Editing an antibody Fv against a ClTI-1-like trypsin inhibitor

The target is a ClTI-1-like trypsin inhibitor from Galeoidea, possibly just one domain of it: MGTVRTAPNYSSDEEPDCDDFPDLPVCPMFTKRVCGTDGMTYINRCNLCLYNWLNSAKVKIRYNGFCTKTRGEDEFY

The starting Fv is: VH: DVQLVESGGGLVQPGGSRKLSCSASGFTDNLVTMHWVRQAPEKGLEWVAYISRSGKKKYYADTVKGRFTISRDDPKNTLFLQMTSLRSEDTAMYYCVRAGETLTGELLVFWGQGTTLTVSS VL: DIVMTQATSSVPVTPGESVSISCRSSKSVLHEYYGIRLYWFLQRPGQSPQLLIYRASNRASGVPDRFSGSGSGTAFTLTISRLEAEDVGVYYCMQDLEFPYTFGAGTKLELK

The two are predicted to dock like this:
């Protein structure tokens, strides 16, 4: 069993659908964490959308929940 | 000095078609929702259509659904309302409305001056 | 559709008095995470509407502090203290909790 480096699965990355947040940059105060394609954990999807807007970034959702610490930095673990 | 200017109104026969335009100027970004709101003579306000920031989500009042199409062209800072199968009940002043929040949570809503559509034989 | 009801269509007013305008919604306009989705607009004679109050109680930019909004659930009030002649016009409440967005029929303030 060889160790395969965890590469991003771009075909499974989800667009954040920021149109769902009509009051952006104001975000709702609920917690439903998502892991971004940038390796960062966002408190909810709206906050990922806010990050993209503030930074002119194109972060997508890799999966729901916390980012696993080792997956974003696989090269070093 | 921001401005919204509607155009394309005028006299149209029932069953006809018309495309309204709204030109935006002086705004620094397009992270906003855009709307059409109409007001029949001597009547109140009626929301007509909504388009999301990305342009992907569009919603309409039941009175216009299937006949009107909202669209936006952000490179040209222009909002459109394509109207078909016009009825006398569509006679109104049509307002372009731009809504967005500042980073501090202040809601900013701008209305144009309106353009008048008259649907009459 | 959420029906917005402004029971009073016209109120004769005198500058300097305090005036309250009521609005009722056919269901709660409270969003679980965004709060109350209730707005007040003023349309002065010959002008386009302008936003006065957003999310029930927040004054829009440039709106004098004599305007205040209150209420919750399905019942809302716009209060104008020390009314000025420029405050005449038609006041509309509106909800944006769900599509279609809907306005009340308006309450006209006019000088006696």
């Amino acid at each position: 069993m060889g160790t395969v480096r965890t590469a991003p699965n771009y075909s499974s990355d989800e667009e954040p659908d920021c149109d769902d947040f009509p009051d952006l940059p104001v975000c709702p105060m609920f917690t439903k964490r998502v892991c971004g394609t940038d390796g960062m954990t966002y408190i909810n999807r709206c906050n990922l959308c806010l990050y993209n807007w503030l930074n002119s970034a194109k972060v997508k959702i890799r999966y729901n929940g916390f980012c696993t610490k080792t997956r974003g930095e696989d090269e070093f673990y | 000095d921001v401005q919204l200017v509607e155009s394309g109104g005028g006299l149209v026969q029932p069953g006809g078609s018309r495309k309204l335009s709204c030109s935006a100027s002086g705004f620094t970004d397009n992270l906003v929702t855009m709307h059409w709101v109409r007001q029949a003579p001597e009547k109140g306000l009626e929301w007509v259509a909504y388009i999301s920031r990305s342009g992907k989500k569009k919603y309409y009042a039941d009175t216009v659904k299937g006949r009107f199409t909202i669209s936006r062209d952000d490179p040209k800072n222009t909002l459109f309302l394509q109207m078909t199968s016009l009825r006398s009940e569509d006679t109104a002043m049509y307002y372009c409305v731009r809504a967005g929040e500042t980073l501090t949570g202040e809601l900013l809503v701008f209305w144009g001056q309106g353009t008048t559509l008259t649907v009459s034989s | 559709d959420i029906v917005m009801t402004q029971a009073t269509s016209s109120v004769p007013v005198t500058p300097g008095e305090s005036v309250s305008i009521s609005c009722r919604s056919s269901k709660s306009v409270l969003h679980e995470y965004y709060g109350i989705r209730l707005y007040w607009f003023l349309q002065r004679p010959g002008q386009s509407p302008q936003l006065l109050i957003y999310r029930a109680s927040n004054r829009a930019s440039g709106v004098p502090d004599r305007f205040s909004g209150s209420g919750s659930g399905t019942a809302f009030t716009l209060t104008i203290s020390r009314l000025e002649a420029e405050d005449v016009g038609v006041y509309y409440c509106m909800q944006d909790l769900e599509f279609p967005y809907t306005f009340g029929a308006g309450t006209k303030l006019e000088l006696k």

Heavy and light chain residues are marked H: and L:, and residues with no prefix belong to the target. Numbering runs sequentially along each chain and follows no antibody scheme. The site takes in an acidic helical stretch (C18, D19, D20), the loop after it (F21 through V26, P28, F30) and a hydrophobic helix face (L50, W53, L54).

All structures and binding changes here are computed by a model, and none is measured. Each variant is built on the incumbent, the best design so far, and compared with it.

H:L31K/H:R53H comes back with predicted affinity up. In CDR-H1, the leucine rests against W53, and the lysine keeps that contact while adding a hydrogen bond to the W53 backbone. In CDR-H2, the arginine hydrogen bonds to the backbone of F21, P22 and L24, whereas the shorter histidine lies against D19 and hydrogen bonds to it. H:E101 also picks up V26. The new polar contacts may help, but neither edit can be credited alone. Both go into the incumbent.

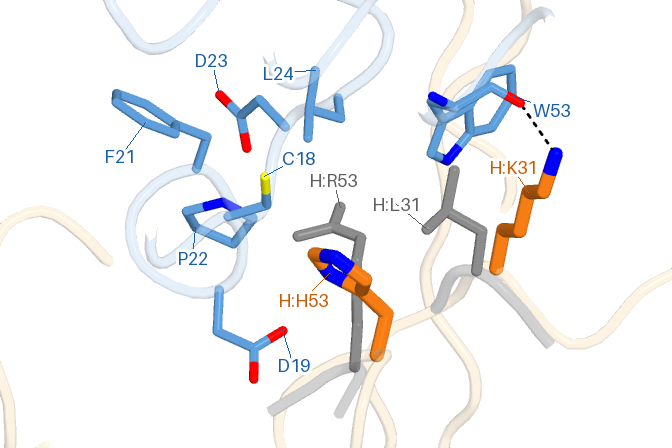
H:L31K and H:R53H near D19, P22, L24 and W53, with old side chains gray, new ones orange and target residues blue. Each close-up shows one of several predicted models, with close polar atoms joined by dashes; the text goes by what most predictions agree on, which may be fewer bonds.

Judged against the incumbent, H:G55R/H:G105W has a far looser predicted hold. The glycines only graze the target, H:G55 at D19 and H:G105, in CDR-H3, at V26. The variant cannot be placed with confidence, so its contacts are unknown. Glycine allows tight turns and close approach, and a large side chain could spoil either at one or both positions.

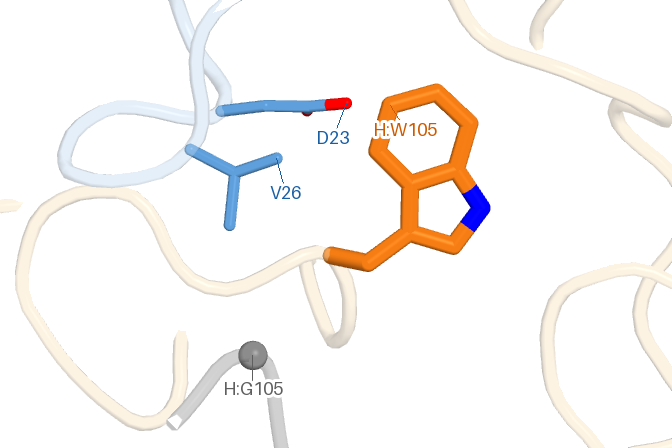
H:G105W near D23 and V26, with the variant laid onto the earlier design's pose.

In this binder, H:K57W is predicted to reduce binding sharply. The CDR-H2 lysine forms salt bridges with D17 and D20 and lies along D19. There is no reliable structure for the variant, but a bulky, neutral indole cannot form those ion pairs and seems a poor match for such an acidic patch.

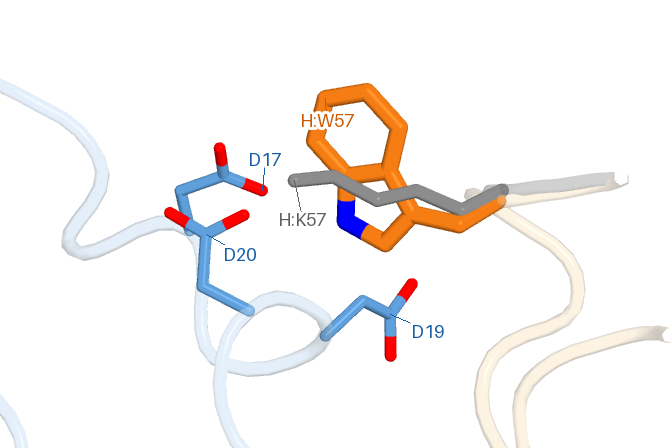
H:K57W near D17, D19 and D20, overlaid on the earlier design's pose.

For H:T102A/L:Y34W, computed affinity goes a long way down. H:T102 in CDR-H3 just brushes P25, while L:Y34 in CDR-L1 sits against D23 and P28. The tyrosine's larger role makes it the natural suspect, but the variant's pose is uncertain, and the threonine could matter for loop shape.

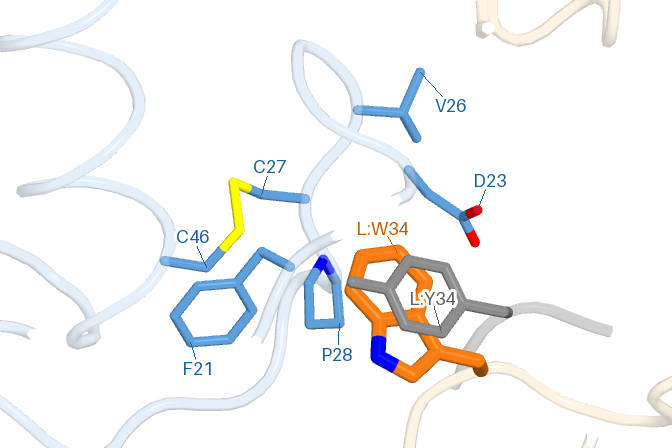
L:Y34W with D23, V26, P28 and neighboring target residues.

Next to the incumbent, H:K57R holds the target far more loosely in the model. Arginine keeps the positive charge that pairs with D17 and D20, so charge alone does not explain this, and no trustworthy pose is available to help. Perhaps the broad, flat guanidinium group cannot serve both aspartates as the lysine does in this arrangement.

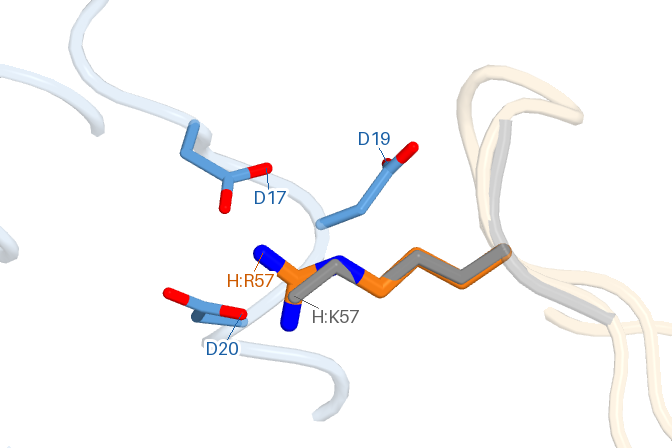
H:K57R beside D17, D19 and D20, with the variant placed on the earlier design's pose.

L:Y34L reduces predicted binding. Leucine is hydrophobic, but it offers neither a flat ring to lay against P28 nor a polar tip to suit the surroundings of D23. Either loss could matter, and the modelled complex is too uncertain to say which.

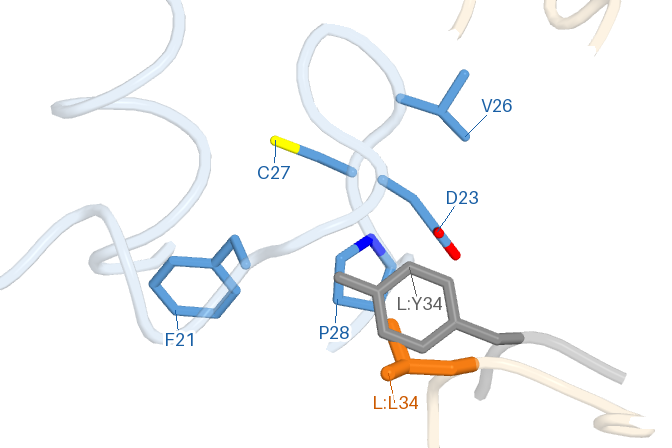
L:Y34L near D23, V26 and P28.

With H:L103W, predicted affinity is sharply down. This CDR-H3 leucine touches P25 in the incumbent, and in the starting design it also reaches W53 and L54. The model finds no convincing placement for the variant. My guess is that the space between the target's loop and helix suits a leucine but is too tight for an indole.

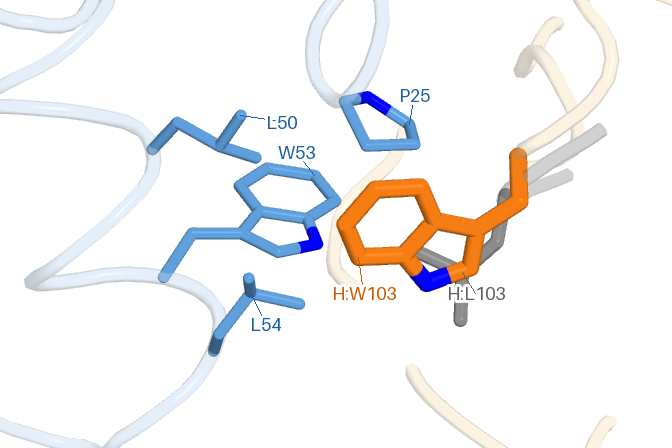
H:L103W among P25, L50, W53 and L54.

Compared with the incumbent, the modelled grip of L:Y34F is looser. This edit keeps the ring that meets D23 and P28 and removes only the hydroxyl. Together with the leucine result, that suggests the polar tip is useful. However, the tyrosine shows no hydrogen bond to the target and the variant's pose is doubtful, so the contacts leave the reason open.

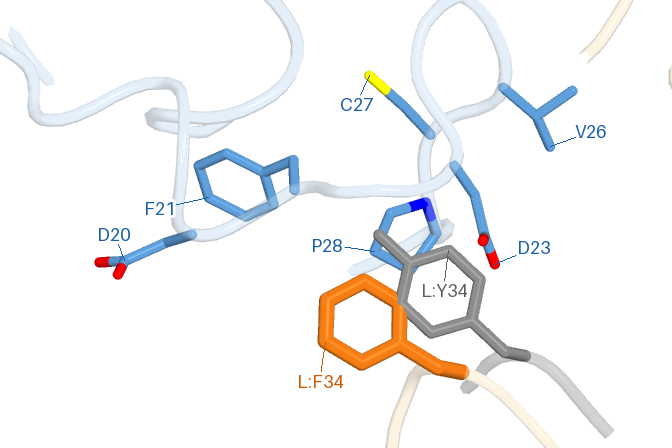
L:Y34F near D20, F21, D23 and P28.

H:S52G leaves predicted binding essentially unaltered. The CDR-H2 serine touches D19 and hydrogen bonds to it, while the glycine hardly reaches it. In exchange, H:H53, H:G55 and H:K57 gain backbone hydrogen bonds to D19. The loop's main chain apparently makes up for the missing hydroxyl. With no gain, the incumbent keeps its serine.

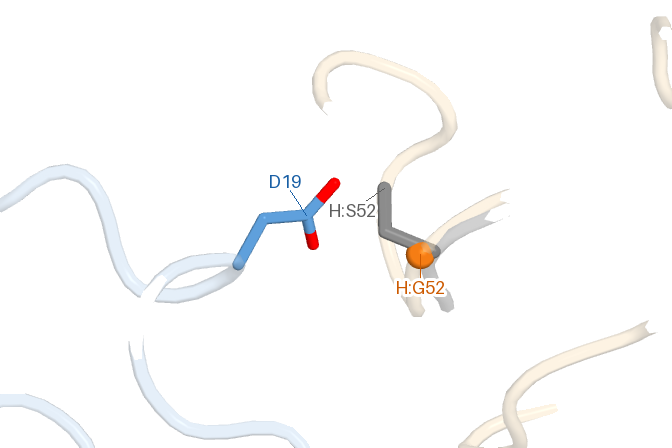
H:S52G next to D19.

H:E101Y sends computed affinity strongly up. The CDR-H3 glutamate lies against D23 and V26, which puts its negative charge close to that of D23. Tyrosine keeps both contacts without the repulsion, and L:R55 in CDR-L2 gains a salt bridge to D23, joining the one L:R37 has in the starting design. The likely lesson is that removing a like charge can also help nearby basic residues engage. H:Y101 is carried forward.

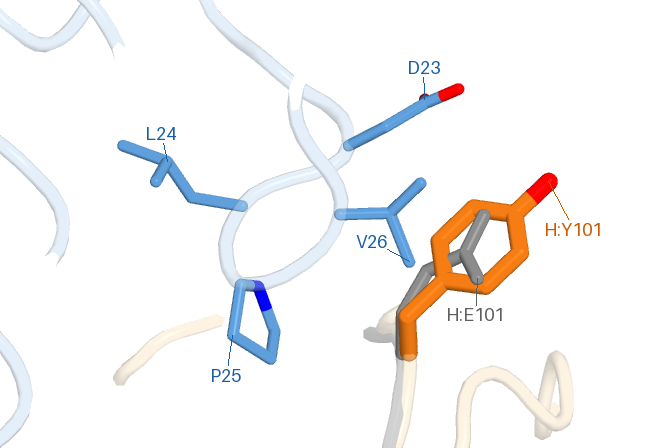
H:E101Y beside the target loop of D23, L24, P25 and V26.

Judged against this new incumbent, H:S54Y has a firmer predicted hold. The CDR-H2 serine hydrogen bonds to D19 through both side chain and backbone. Tyrosine keeps the backbone bond and lays its ring against C18 and D19, while H:H53, H:G55 and H:K56 gain backbone hydrogen bonds to D19. On the other side, H:H53 loses a hydrogen bond to the P22 backbone and H:K57 lets go of D17. The added surface and closer wrap around D19 seem to outweigh those losses, and the edit stays.

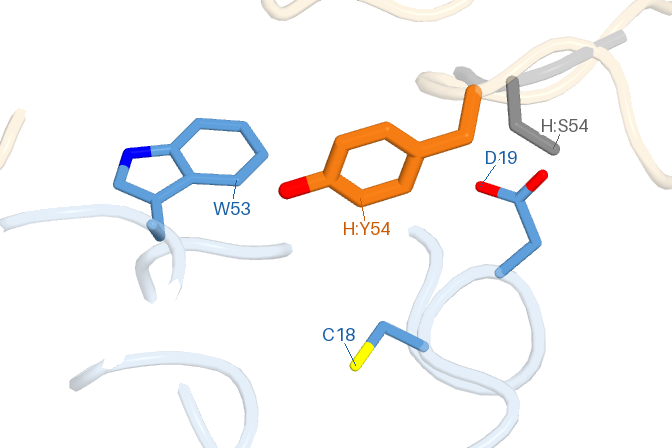
H:S54Y with C18, D19 and W53.

In this binder, the reversion H:K31L is predicted to boost binding. Lysine touches W53 and hydrogen bonds to its backbone. Leucine gives up that bond but contacts L24 and P25 as well as W53. Nearby, H:H53 regains its bond to the P22 backbone and meets L24, and L:Y34 reaches P22. Filling this nonpolar patch appears to be worth more than the hydrogen bond. It also hints that H:R53H drove the earlier paired gain, though the background has since changed. Leucine returns to the incumbent.

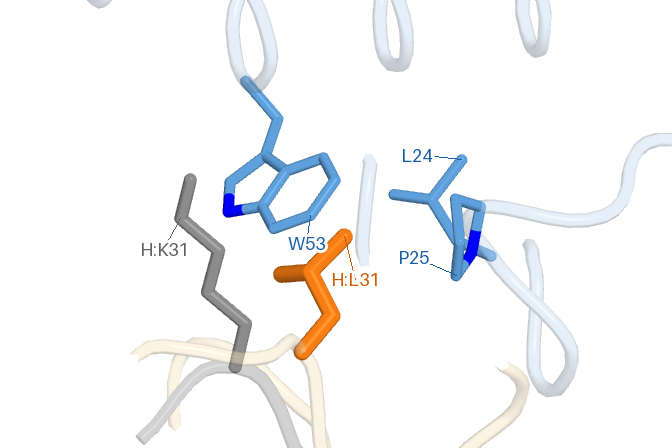
H:K31L facing L24, P25 and W53.

For H:L31N, the affinity prediction is down. Asparagine is close to leucine in size, but of the leucine's partners it keeps only W53, losing L24 and P25. H:H53 also parts from L24. As with lysine, a polar side chain seems unable to make full use of this hydrophobic patch.

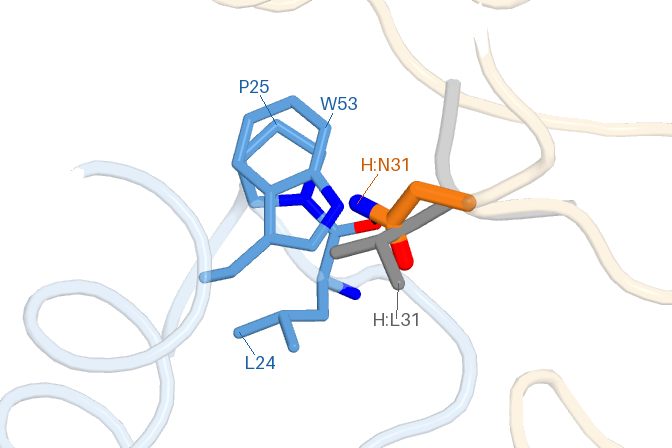
H:L31N near L24, P25 and W53.

Against the incumbent, the computed hold of H:L31Q/L:Y33V is much looser. Glutamine, like asparagine, retains W53 but not L24 or P25, and H:H53 loses both its L24 contact and its bond to the P22 backbone. In CDR-L1, valine still touches P28 and F30 as the tyrosine does, though it has less surface to offer. Position 31 follows its earlier pattern, but the drop cannot be divided between the two edits.

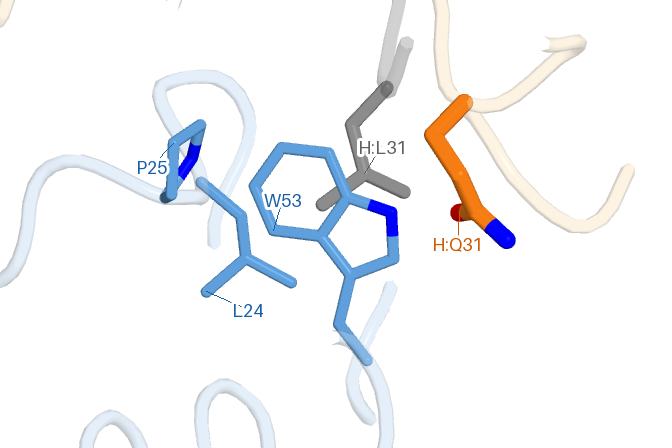
H:L31Q beside L24, P25 and W53.

H:K57R, tried on the current incumbent, makes no real difference to predicted binding. The lysine now touches D19 and D20 and forms a salt bridge with D20. Arginine keeps that bridge and the D19 contact. The same edit was very costly earlier, when the lysine also paired with D17, so the simpler job may be one that either basic residue can do. An edit's effect can depend heavily on its background. Lysine stays.

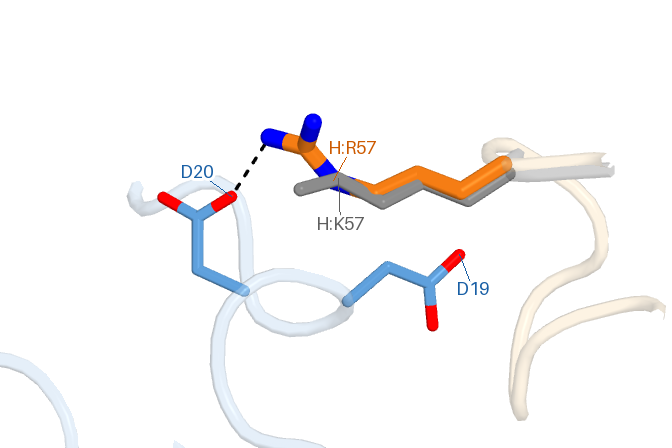
H:K57R near D19 and D20.

With L:Y33I, modelled affinity is about flat. Isoleucine meets P28 and F30 just as tyrosine does, which suggests that a sizeable hydrophobic group is enough here. H:H53 loses its L24 contact and its bond to the P22 backbone at no apparent net cost, so those probably do not explain the position 31 results by themselves. The incumbent is unchanged.

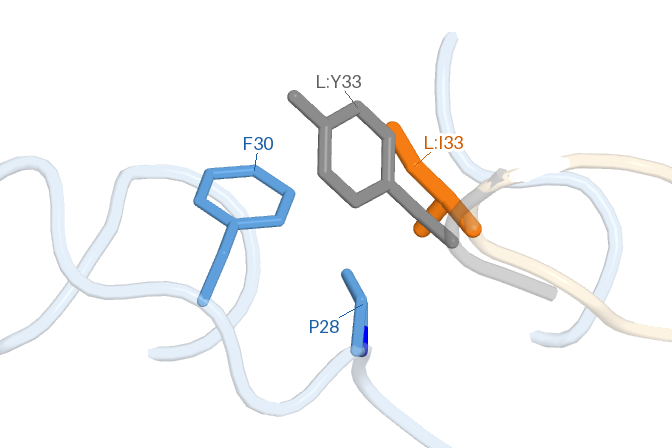
L:Y33I against P28 and F30.

Set beside the incumbent, H:Y54V has a far looser predicted grip. Valine still touches D19 and keeps its backbone hydrogen bond, but it does not reach C18. H:H53 and H:G55 lose their backbone bonds to D19, and H:K56 no longer rests against it. Beyond the loss of the ring, a beta-branched residue may distort the turn that cradles D19. The tyrosine is kept.

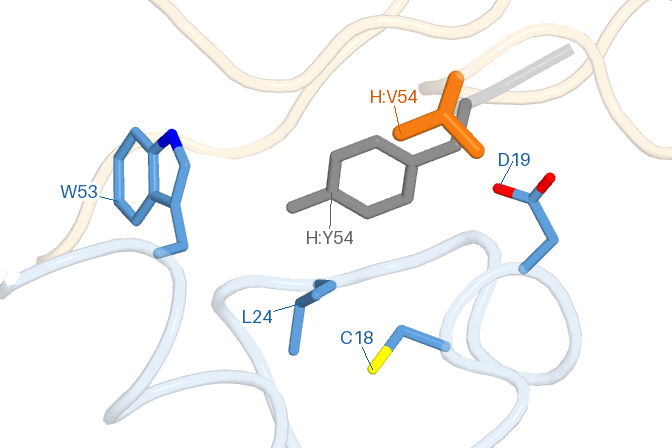
H:Y54V near C18, D19, L24 and W53.

The best design overall is the starting Fv with H:R53H/H:S54Y/H:E101Y. It is predicted to bind far better than the start, and its interface is modelled with confidence.

Its sequence is: VH: DVQLVESGGGLVQPGGSRKLSCSASGFTDNLVTMHWVRQAPEKGLEWVAYISHYGKKKYYADTVKGRFTISRDDPKNTLFLQMTSLRSEDTAMYYCVRAGYTLTGELLVFWGQGTTLTVSS VL: DIVMTQATSSVPVTPGESVSISCRSSKSVLHEYYGIRLYWFLQRPGQSPQLLIYRASNRASGVPDRFSGSGSGTAFTLTISRLEAEDVGVYYCMQDLEFPYTFGAGTKLELK

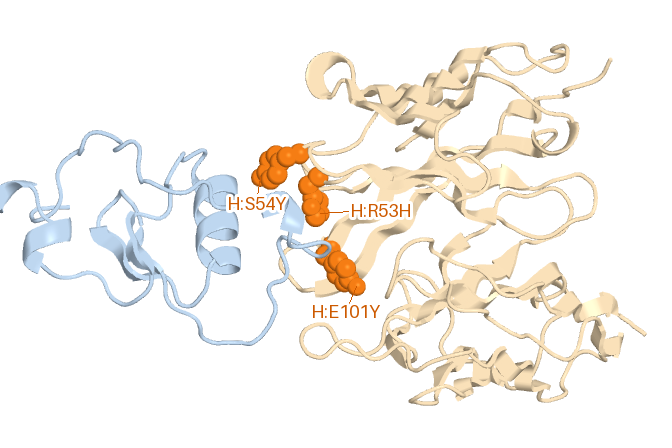
The whole final complex, with the target pale blue, the binder pale orange and the side chains that differ from the start as orange spheres.

On the acidic side of this target, the predictions favor a CDR-H2 that wraps D19 in backbone hydrogen bonds, with H:H53 alongside, the ring of H:Y54 against C18 and a positive charge at H:57 for D20. Lysine is the safer choice there, since arginine is tolerated in only one of the backgrounds tried. At D23 they favor a neutral tyrosine at H:101, with L:R37 and L:R55 supplying the opposite charge to the aspartate.

On the nonpolar side, they favor leucine at H:31 for L24, P25 and W53, and leucine at H:103 for P25, W53 and L54. L:34 does best as tyrosine, while L:33 can cover P28 and F30 with tyrosine or isoleucine. The predictions argue against a negative charge beside D23, polar side chains at H:31, valine at H:54 and tryptophan at H:57 or H:103, and they advise caution about adding bulk at the glycines H:G55 and H:G105.